The target is a bacterial UBP-type domain-containing protein.

Target sequence: MATECKHIEQAGNPEPRTNGCEECLKMGAQWVHLRRCLECGHVGCCDSSPNKHATKHFHQTKHPVVQSFEPGETWVWCFEDRIFMEDRPEQGDSARI

Starting nanobody, numbered sequentially along the chain: QVQLQQSGGGLVQAGGSLRLSCAASGRILRYFAMGWFRQAPGKEREFVGGINRLGDTTTYADSVRGRFTISRDDAKATVYLQMNSLKPEDTAVYYCATGLDKYVNTDEDTYYIWGQGTQVTVSS

Predicted starting complex, target first:
Amino acid sequence: MATECKHIEQAGNPEPRTNGCEECLKMGAQWVHLRRCLECGHVGCCDSSPNKHATKHFHQTKHPVVQSFEPGETWVWCFEDRIFMEDRPEQGDSARI
Amino acid sequence: QVQLQQSGGGLVQAGGSLRLSCAASGRILRYFAMGWFRQAPGKEREFVGGINRLGDTTTYADSVRGRFTISRDDAKATVYLQMNSLKPEDTAVYYCATGLDKYVNTDEDTYYIWGQGTQVTVSS
């Protein structure tokens, strides 16, 4: 699969660190939709949410790629290159089996 | 790659109508709401209106409410801005954009994917 973004090609598939927006859970806030950081597994809320923790996480860490953490969605976004992809290159998923 | 390809602008006399198109590559419209912005010469870019992912809710700036209508055609992966009763002050470059979310936001800083822009010129 050819992409124009090396960050997406090289992104991992870390387990999500929380089952909700990590920061919102700690502070008792609500979110609308969730994103999973493909570098560290941080789960943060989207820009329609009051706190926008996924975007803040990018600014704080420079981890460039998120994947939707909503049921049935597989799309990824690279903040650095501003590239959306519906699917990403296969990661070593078969090694888990 | 992901693109929003715009068309439909041009020159029109005051009181006239234009329809702008924003064709999305990939399945952008499957996932996301779409917004329209405009920028007149020497002015800040401003929100014009938007349509949520489902297409059942539209939002408009006060300056265009009642004159502009946004619709989507999912089969053509295209969002439209119908502009009626055009005024010289509607002259601007118009942009479609998406913020990677299902809901319209009026804050342009939440929009990451932008069309190339379409000039609309309304003569008196």

All structures here are computed, so read every effect on binding as a prediction, not a measurement.

## Candidate 1: positions 31 and 113

The p.Tyr31Phe and p.Ile113Pro variant, set against the starting template, is predicted to be a far weaker binder. In the template, CDR1 Tyr31 rests against target Glu73, Trp75, Phe84 and Glu86 and hydrogen bonds to Glu86, while CDR3 Ile113 lies against target Trp77. The variant has no reliable placement. Phenylalanine lacks the hydroxyl and proline constrains the backbone, so either could be responsible. Neither is kept.

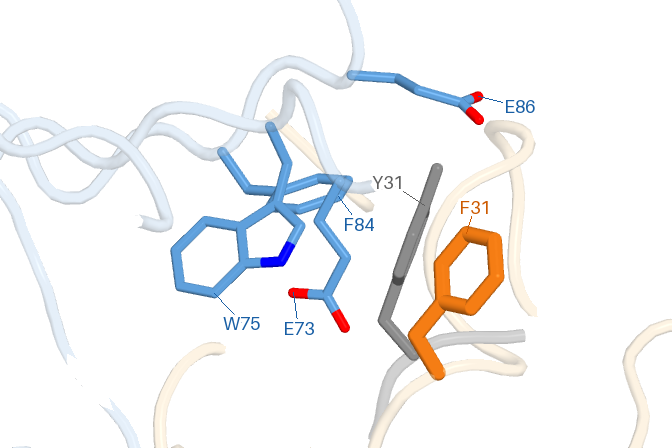
p.Tyr31Phe overlaid on the template pose, with the old side chain gray, the new one orange, and target Glu73, Trp75, Phe84 and Glu86 blue. Throughout, dashed lines are the polar contacts of just the one model drawn; a bond that most other predictions lack is treated as absent in the text.

## Candidate 2: position 53

In this model, p.Arg53Lys appears to leave the binder no better or worse at binding. Neither side chain makes a lasting target contact from this CDR2 position, and the positive charge is conserved, which probably explains the indifference. The template keeps Arg53.

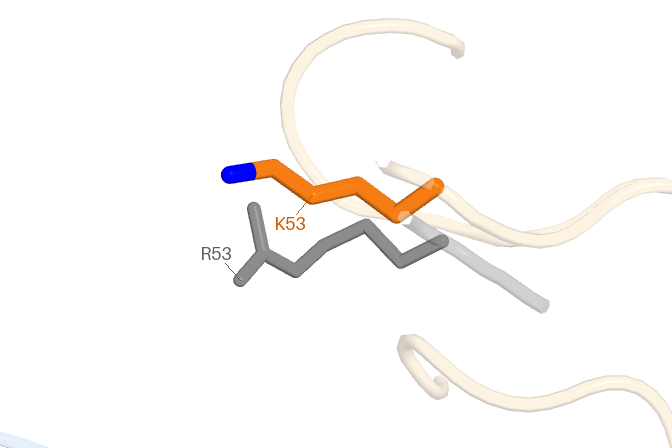
p.Arg53Lys, with no target residue near enough to draw.

## Candidate 3: position 100

p.Leu100Tyr is predicted to weaken binding sharply. CDR3 Leu100 sits against target Trp77 and hydrogen bonds to target Arg35 through a backbone group. With tyrosine, the complex cannot be modeled with confidence. A rigid, hydroxyl-bearing ring may fit this spot less well than a compact aliphatic side chain. Leu100 stays.

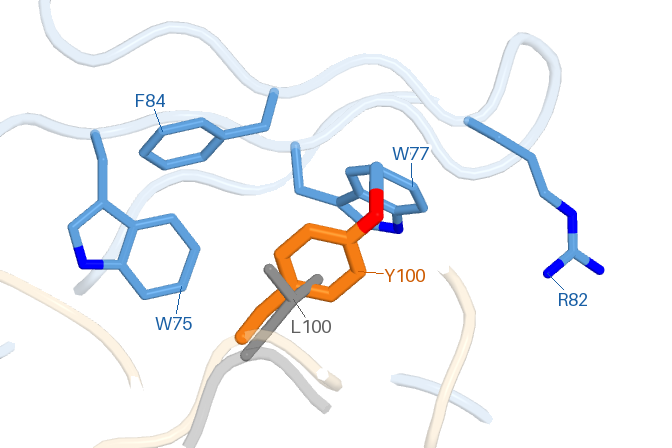
p.Leu100Tyr with target Trp75, Trp77, Arg82 and Phe84.

## Candidate 4: position 101

The verdict on p.Asp101Glu is that it binds better in the model. CDR3 Asp101 touches target Cys46 and Ser48 and hydrogen bonds to Ser48, including its backbone. Glu101 retains the Cys46 contact and a bond to Ser48, leans on target Asp47 and bonds to its backbone, and forms a salt bridge with target Arg35.

The extra methylene seems to bring the carboxylate within reach of Arg35, a benefit that apparently outweighs the nearby negative charge of Asp47. This candidate becomes the template.

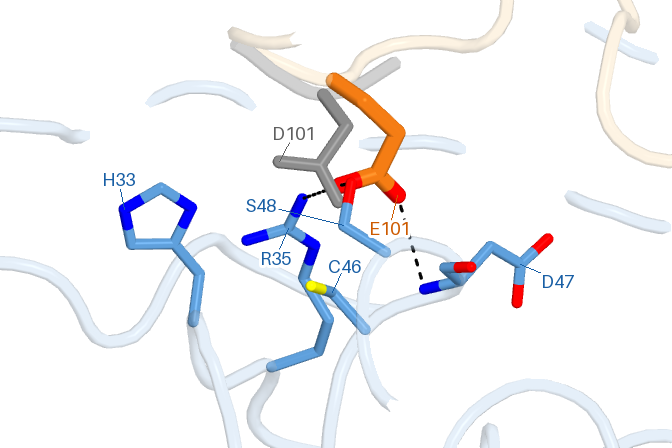
p.Asp101Glu with target His33, Arg35, Cys46, Asp47 and Ser48.

## Candidate 5: positions 100 and 103

Together, p.Leu100Phe and p.Tyr103Ala may render the binder far less potent than the template, going by the prediction. Phe100 keeps the backbone hydrogen bond with target Arg35 and extends its packing from Trp77 to Trp75 and Phe84. Ala103, also in CDR3, gives up the tyrosine's light contact with target Val32, His33 and Ser48.

Binder Arg27 and Glu101 pick up contacts, but Tyr31 loses both its packing against target Phe84 and its hydrogen bond to Glu86. The new ring may be crowding Tyr31, although the two mutations cannot be judged separately. Both are dropped.

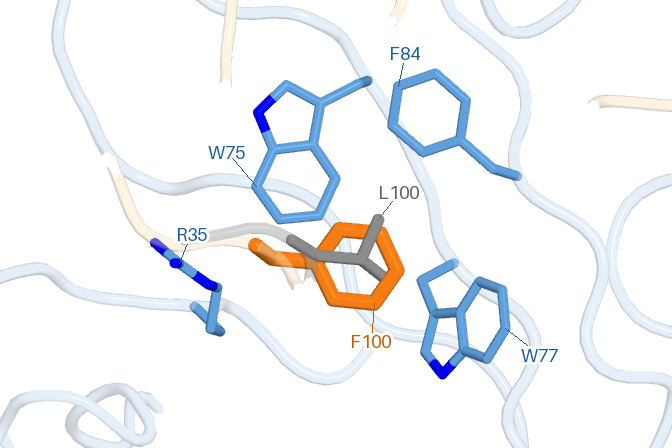
p.Leu100Phe with target Arg35, Trp75, Trp77 and Phe84.

## Candidate 6: position 31

With p.Tyr31Ala, the binder is expected to bind much less readily. Tyrosine spans target Glu73, Trp75, Phe84 and Glu86, whereas alanine holds none of them, and binder Arg27 also loses its salt bridge to Glu86. New contacts from Leu100 to target Trp75 and Phe84, and from Glu101 to Ser48, do not compensate. Tyr31 appears to anchor CDR1 by combining aromatic packing with a hydrogen bond, and it is retained.

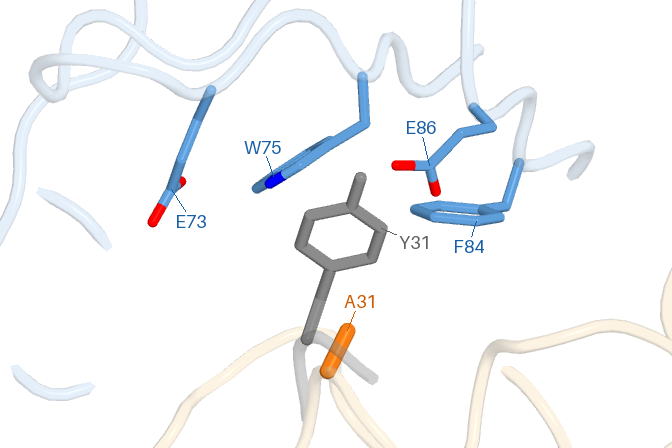
p.Tyr31Ala with target Glu73, Trp75, Phe84 and Glu86.

## Candidate 7: position 111

The p.Tyr111Arg variant, compared with the template, is a far weaker binder in the prediction. CDR3 Tyr111 only grazes target Arg82, yet the variant yields no trustworthy complex. So slight a contact does not explain the loss. Repulsion from Arg82 is conceivable, as is a change in the shape of CDR3. The template is unchanged.

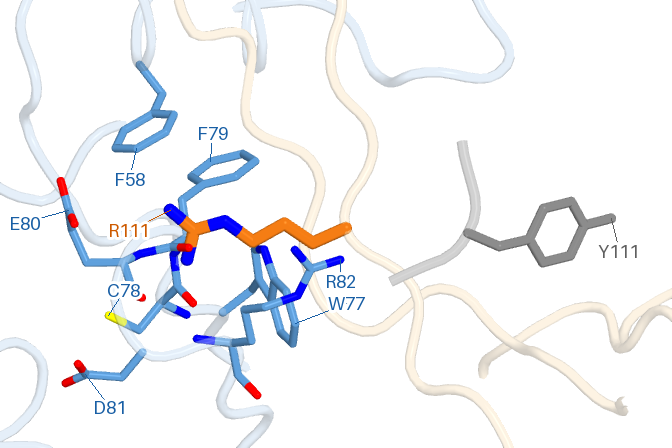
p.Tyr111Arg overlaid on the template pose, with target Phe58, Trp77, Cys78, Phe79, Glu80, Asp81 and Arg82.

## Candidate 8: position 111

As modeled, p.Tyr111Pro appears to leave the binder much worse at binding. The glancing contact with target Arg82 again gives way to an uncertain placement. Proline is uncharged, so repulsion cannot account for both results. A shared explanation is that the tyrosine supports the loop conformation that presents neighboring Tyr112 and Ile113 to target Trp77. Tyr111 stays.

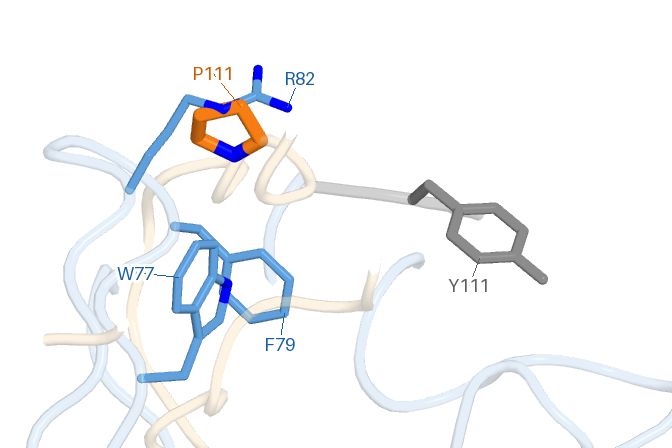
p.Tyr111Pro overlaid on the template pose, with target Trp77, Phe79 and Arg82.

## Candidate 9: position 27

p.Arg27Pro strengthens predicted binding. CDR1 Arg27 both touches target Glu86 and forms a salt bridge with it, and proline keeps only the packing. Elsewhere, binder Leu100 gains contact with target Trp75, while Glu101 settles against Ser48 and bonds to its backbone.

Proline may steady CDR1 in a shape that seats the whole binder better. The lost salt bridge is evidently dispensable, perhaps because binder Arg30 can also pair with Glu86. This candidate is the new template.

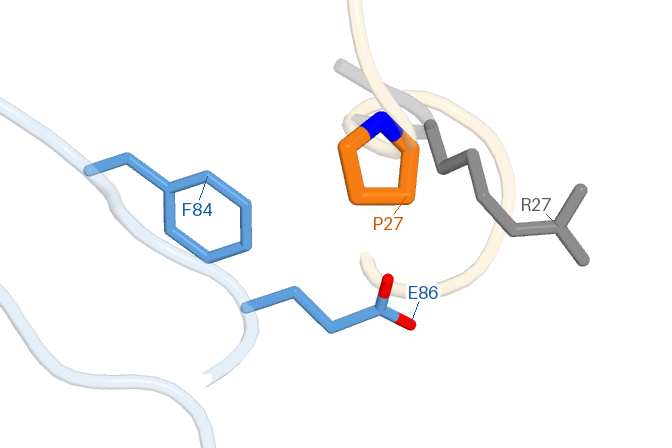
p.Arg27Pro with target Phe84 and Glu86.

## Candidate 10: positions 102 and 105

For p.Lys102Arg with p.Asn105Leu, both in CDR3, the upshot is better predicted binding. Arg102 does what lysine did, lying against target His33 and forming a salt bridge with Glu73. Asn105 only brushes target Asp47, whereas Leu105 packs against both Asp47 and Ser48. The visible gain is at position 105, though this candidate alone cannot assign the credit. Both mutations enter the template.

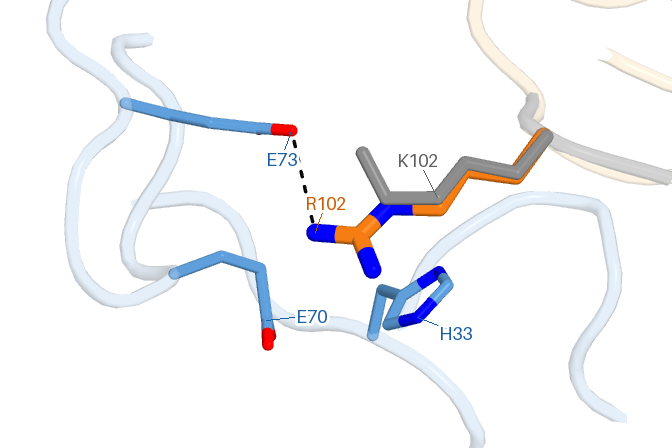
p.Lys102Arg with target His33, Glu70 and Glu73.

## Candidate 11: positions 101 and 112

p.Glu101Gln and p.Tyr112His may render the binder far less potent at its target, according to the model. In the template, Glu101 pairs with target Arg35, while CDR3 Tyr112 hydrogen bonds to target Asp47 and rests on Trp77 and Phe79. No dependable binding mode emerges for the variant. Glutamine cannot form the salt bridge, and histidine offers a smaller ring with less reach. Either could matter, and neither is adopted.

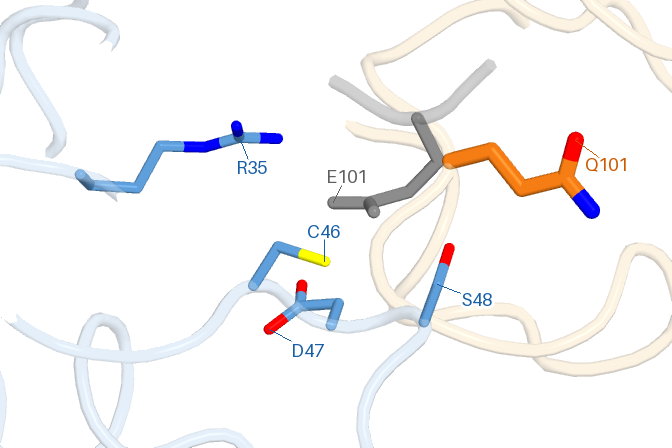
p.Glu101Gln overlaid on the template pose, with target Arg35, Cys46, Asp47 and Ser48.

## Candidate 12: positions 100 and 101

Carrying p.Leu100Trp and p.Glu101Tyr, the binder is predicted to bind far less readily. The mutations replace the leucine against target Trp75 and Trp77 and the carboxylate that engages Arg35 and the Cys46 to Ser48 loop. The model finds no convincing arrangement for the variant. Added bulk and lost charge are both plausible causes, and the template stands.

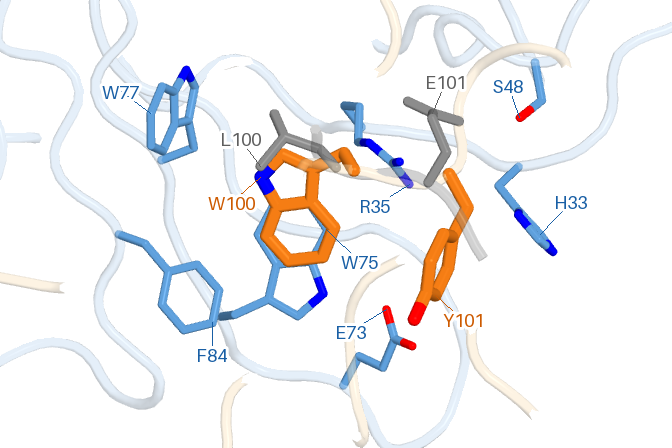
p.Leu100Trp and p.Glu101Tyr overlaid on the template pose, with target His33, Arg35, Ser48, Glu73, Trp75, Trp77 and Phe84.

## Candidate 13: positions 32 and 105

Set against the template, the p.Phe32Leu and p.Leu105Phe variant is computed to be a much weaker binder. CDR1 Phe32 covers target Trp75 and Phe84, but leucine reaches only Phe84. Phe105 keeps target Ser48 and loses Asp47. Binder Tyr103 also comes away from target Val32, and Thr110 from Asp47.

New contacts to target Phe84 from binder Gln3 and Leu100 do not make up the difference. The fit seems to loosen at both sites, so neither mutation can be singled out. Both are discarded.

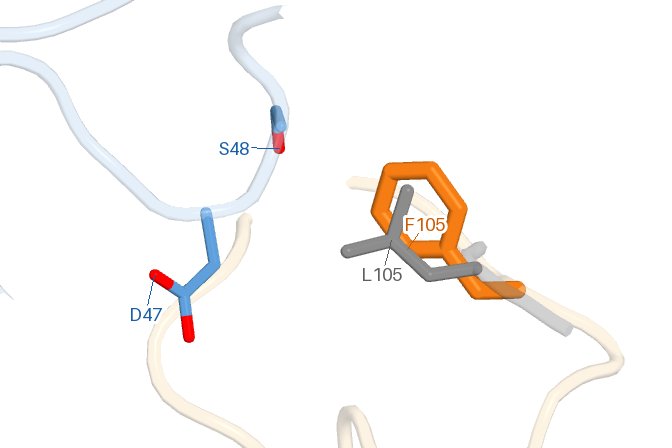
p.Leu105Phe with target Asp47 and Ser48.

## Candidate 14: position 102

In the model, p.Arg102Lys appears to leave binding about where it was. Lysine reproduces the packing against target His33 and the salt bridge with Glu73, so either long, positive side chain seems to serve. This reversion also points to p.Asn105Leu as the source of the gain in candidate 10. The template keeps Arg102.

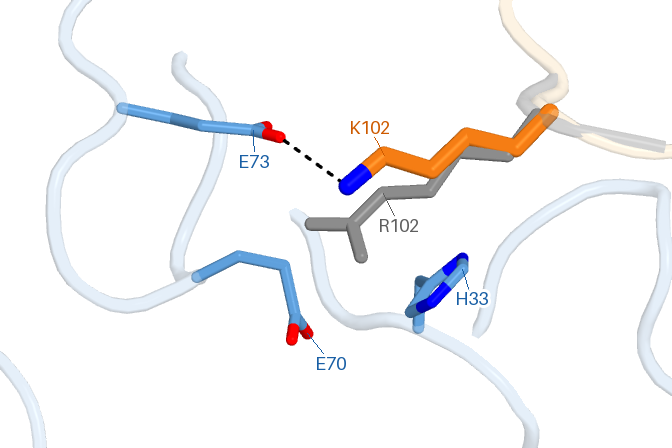
p.Arg102Lys with target His33, Glu70 and Glu73.

## Candidate 15: position 101

p.Glu101Arg weakens predicted binding drastically. Glutamate forms a salt bridge with target Arg35 and hydrogen bonds along Asp47 and Ser48, while the arginine variant cannot be placed reliably. Although a positive charge might seem to suit Asp47, it would repel Arg35, and arginine is poorly equipped to accept hydrogen bonds. Glu101 stays.

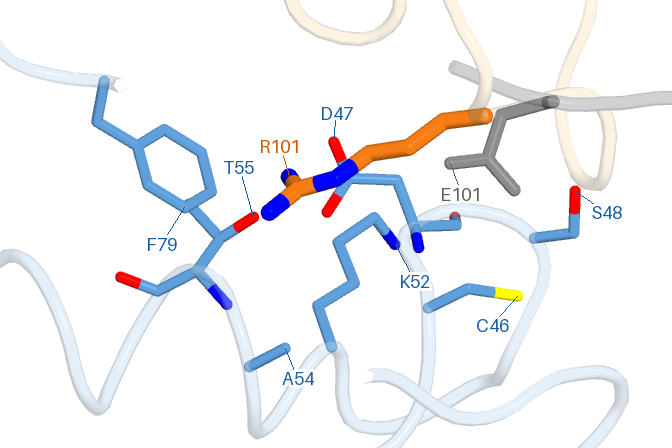
p.Glu101Arg overlaid on the template pose, with target Cys46, Asp47, Ser48, Lys52, Ala54, Thr55 and Phe79.

## Candidate 16: position 101

What p.Glu101Asn comes down to is far worse predicted binding. The glutamate's network with target Arg35, Asp47 and Ser48 gives way to an unresolved binding mode. Asparagine is shorter and neutral. Since the similarly sized aspartate supports a defined complex in the starting design, charge is probably the basic requirement, with glutamate's length an added benefit. The template is unchanged.

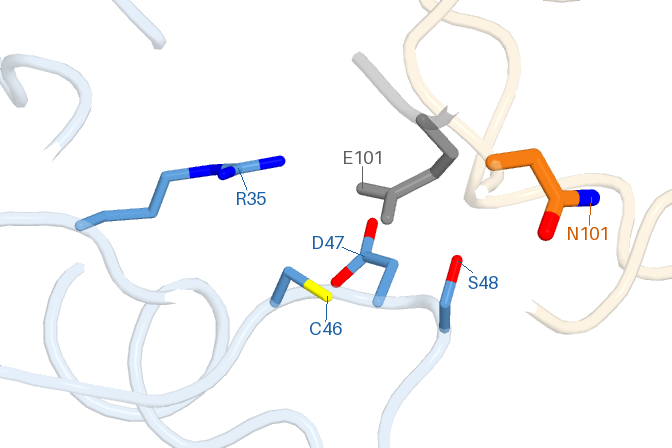
p.Glu101Asn overlaid on the template pose, with target Arg35, Cys46, Asp47 and Ser48.

## The resulting design

The best design is candidate 10, which carries p.Arg27Pro, p.Asp101Glu, p.Lys102Arg and p.Asn105Leu. It is predicted to bind far better than the starting nanobody, and its interface is modeled with confidence.

Final sequence: QVQLQQSGGGLVQAGGSLRLSCAASGPILRYFAMGWFRQAPGKEREFVGGINRLGDTTTYADSVRGRFTISRDDAKATVYLQMNSLKPEDTAVYYCATGLERYVLTDEDTYYIWGQGTQVTVSS

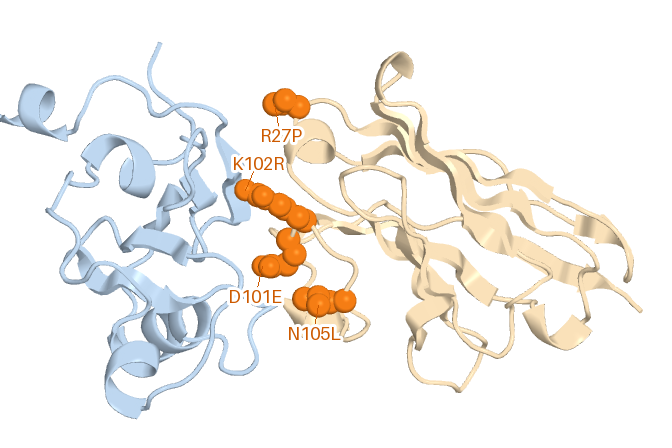
The whole final complex, with the target pale blue, the binder pale orange, and side chains that differ from the start as orange spheres.

## What this target wants

The predictions favor a binder that covers the target's aromatic surface of Trp75, Trp77, Phe79 and Phe84. Binder Tyr31 and Phe32 do this from CDR1, and Leu100, Tyr112 and Ile113 from CDR3. The evidence is most direct for tyrosine at 31 and leucine at 100, since the others change only in paired mutations.

On the polar side, the model prefers glutamate at binder position 101, long enough to reach target Arg35 while bonding to the Asp47 and Ser48 loop. Leucine at 105 packs against that same loop, and either lysine or arginine at 102 pairs with target Glu73. Proline is favored over arginine at 27, with binder Arg30 and Tyr31 engaging target Glu86.

The predictions argue against neutral or positive residues at 101, aromatic rings at 100, and truncating Tyr31. They also favor keeping Tyr111, which is sensitive to replacement despite hardly meeting the target.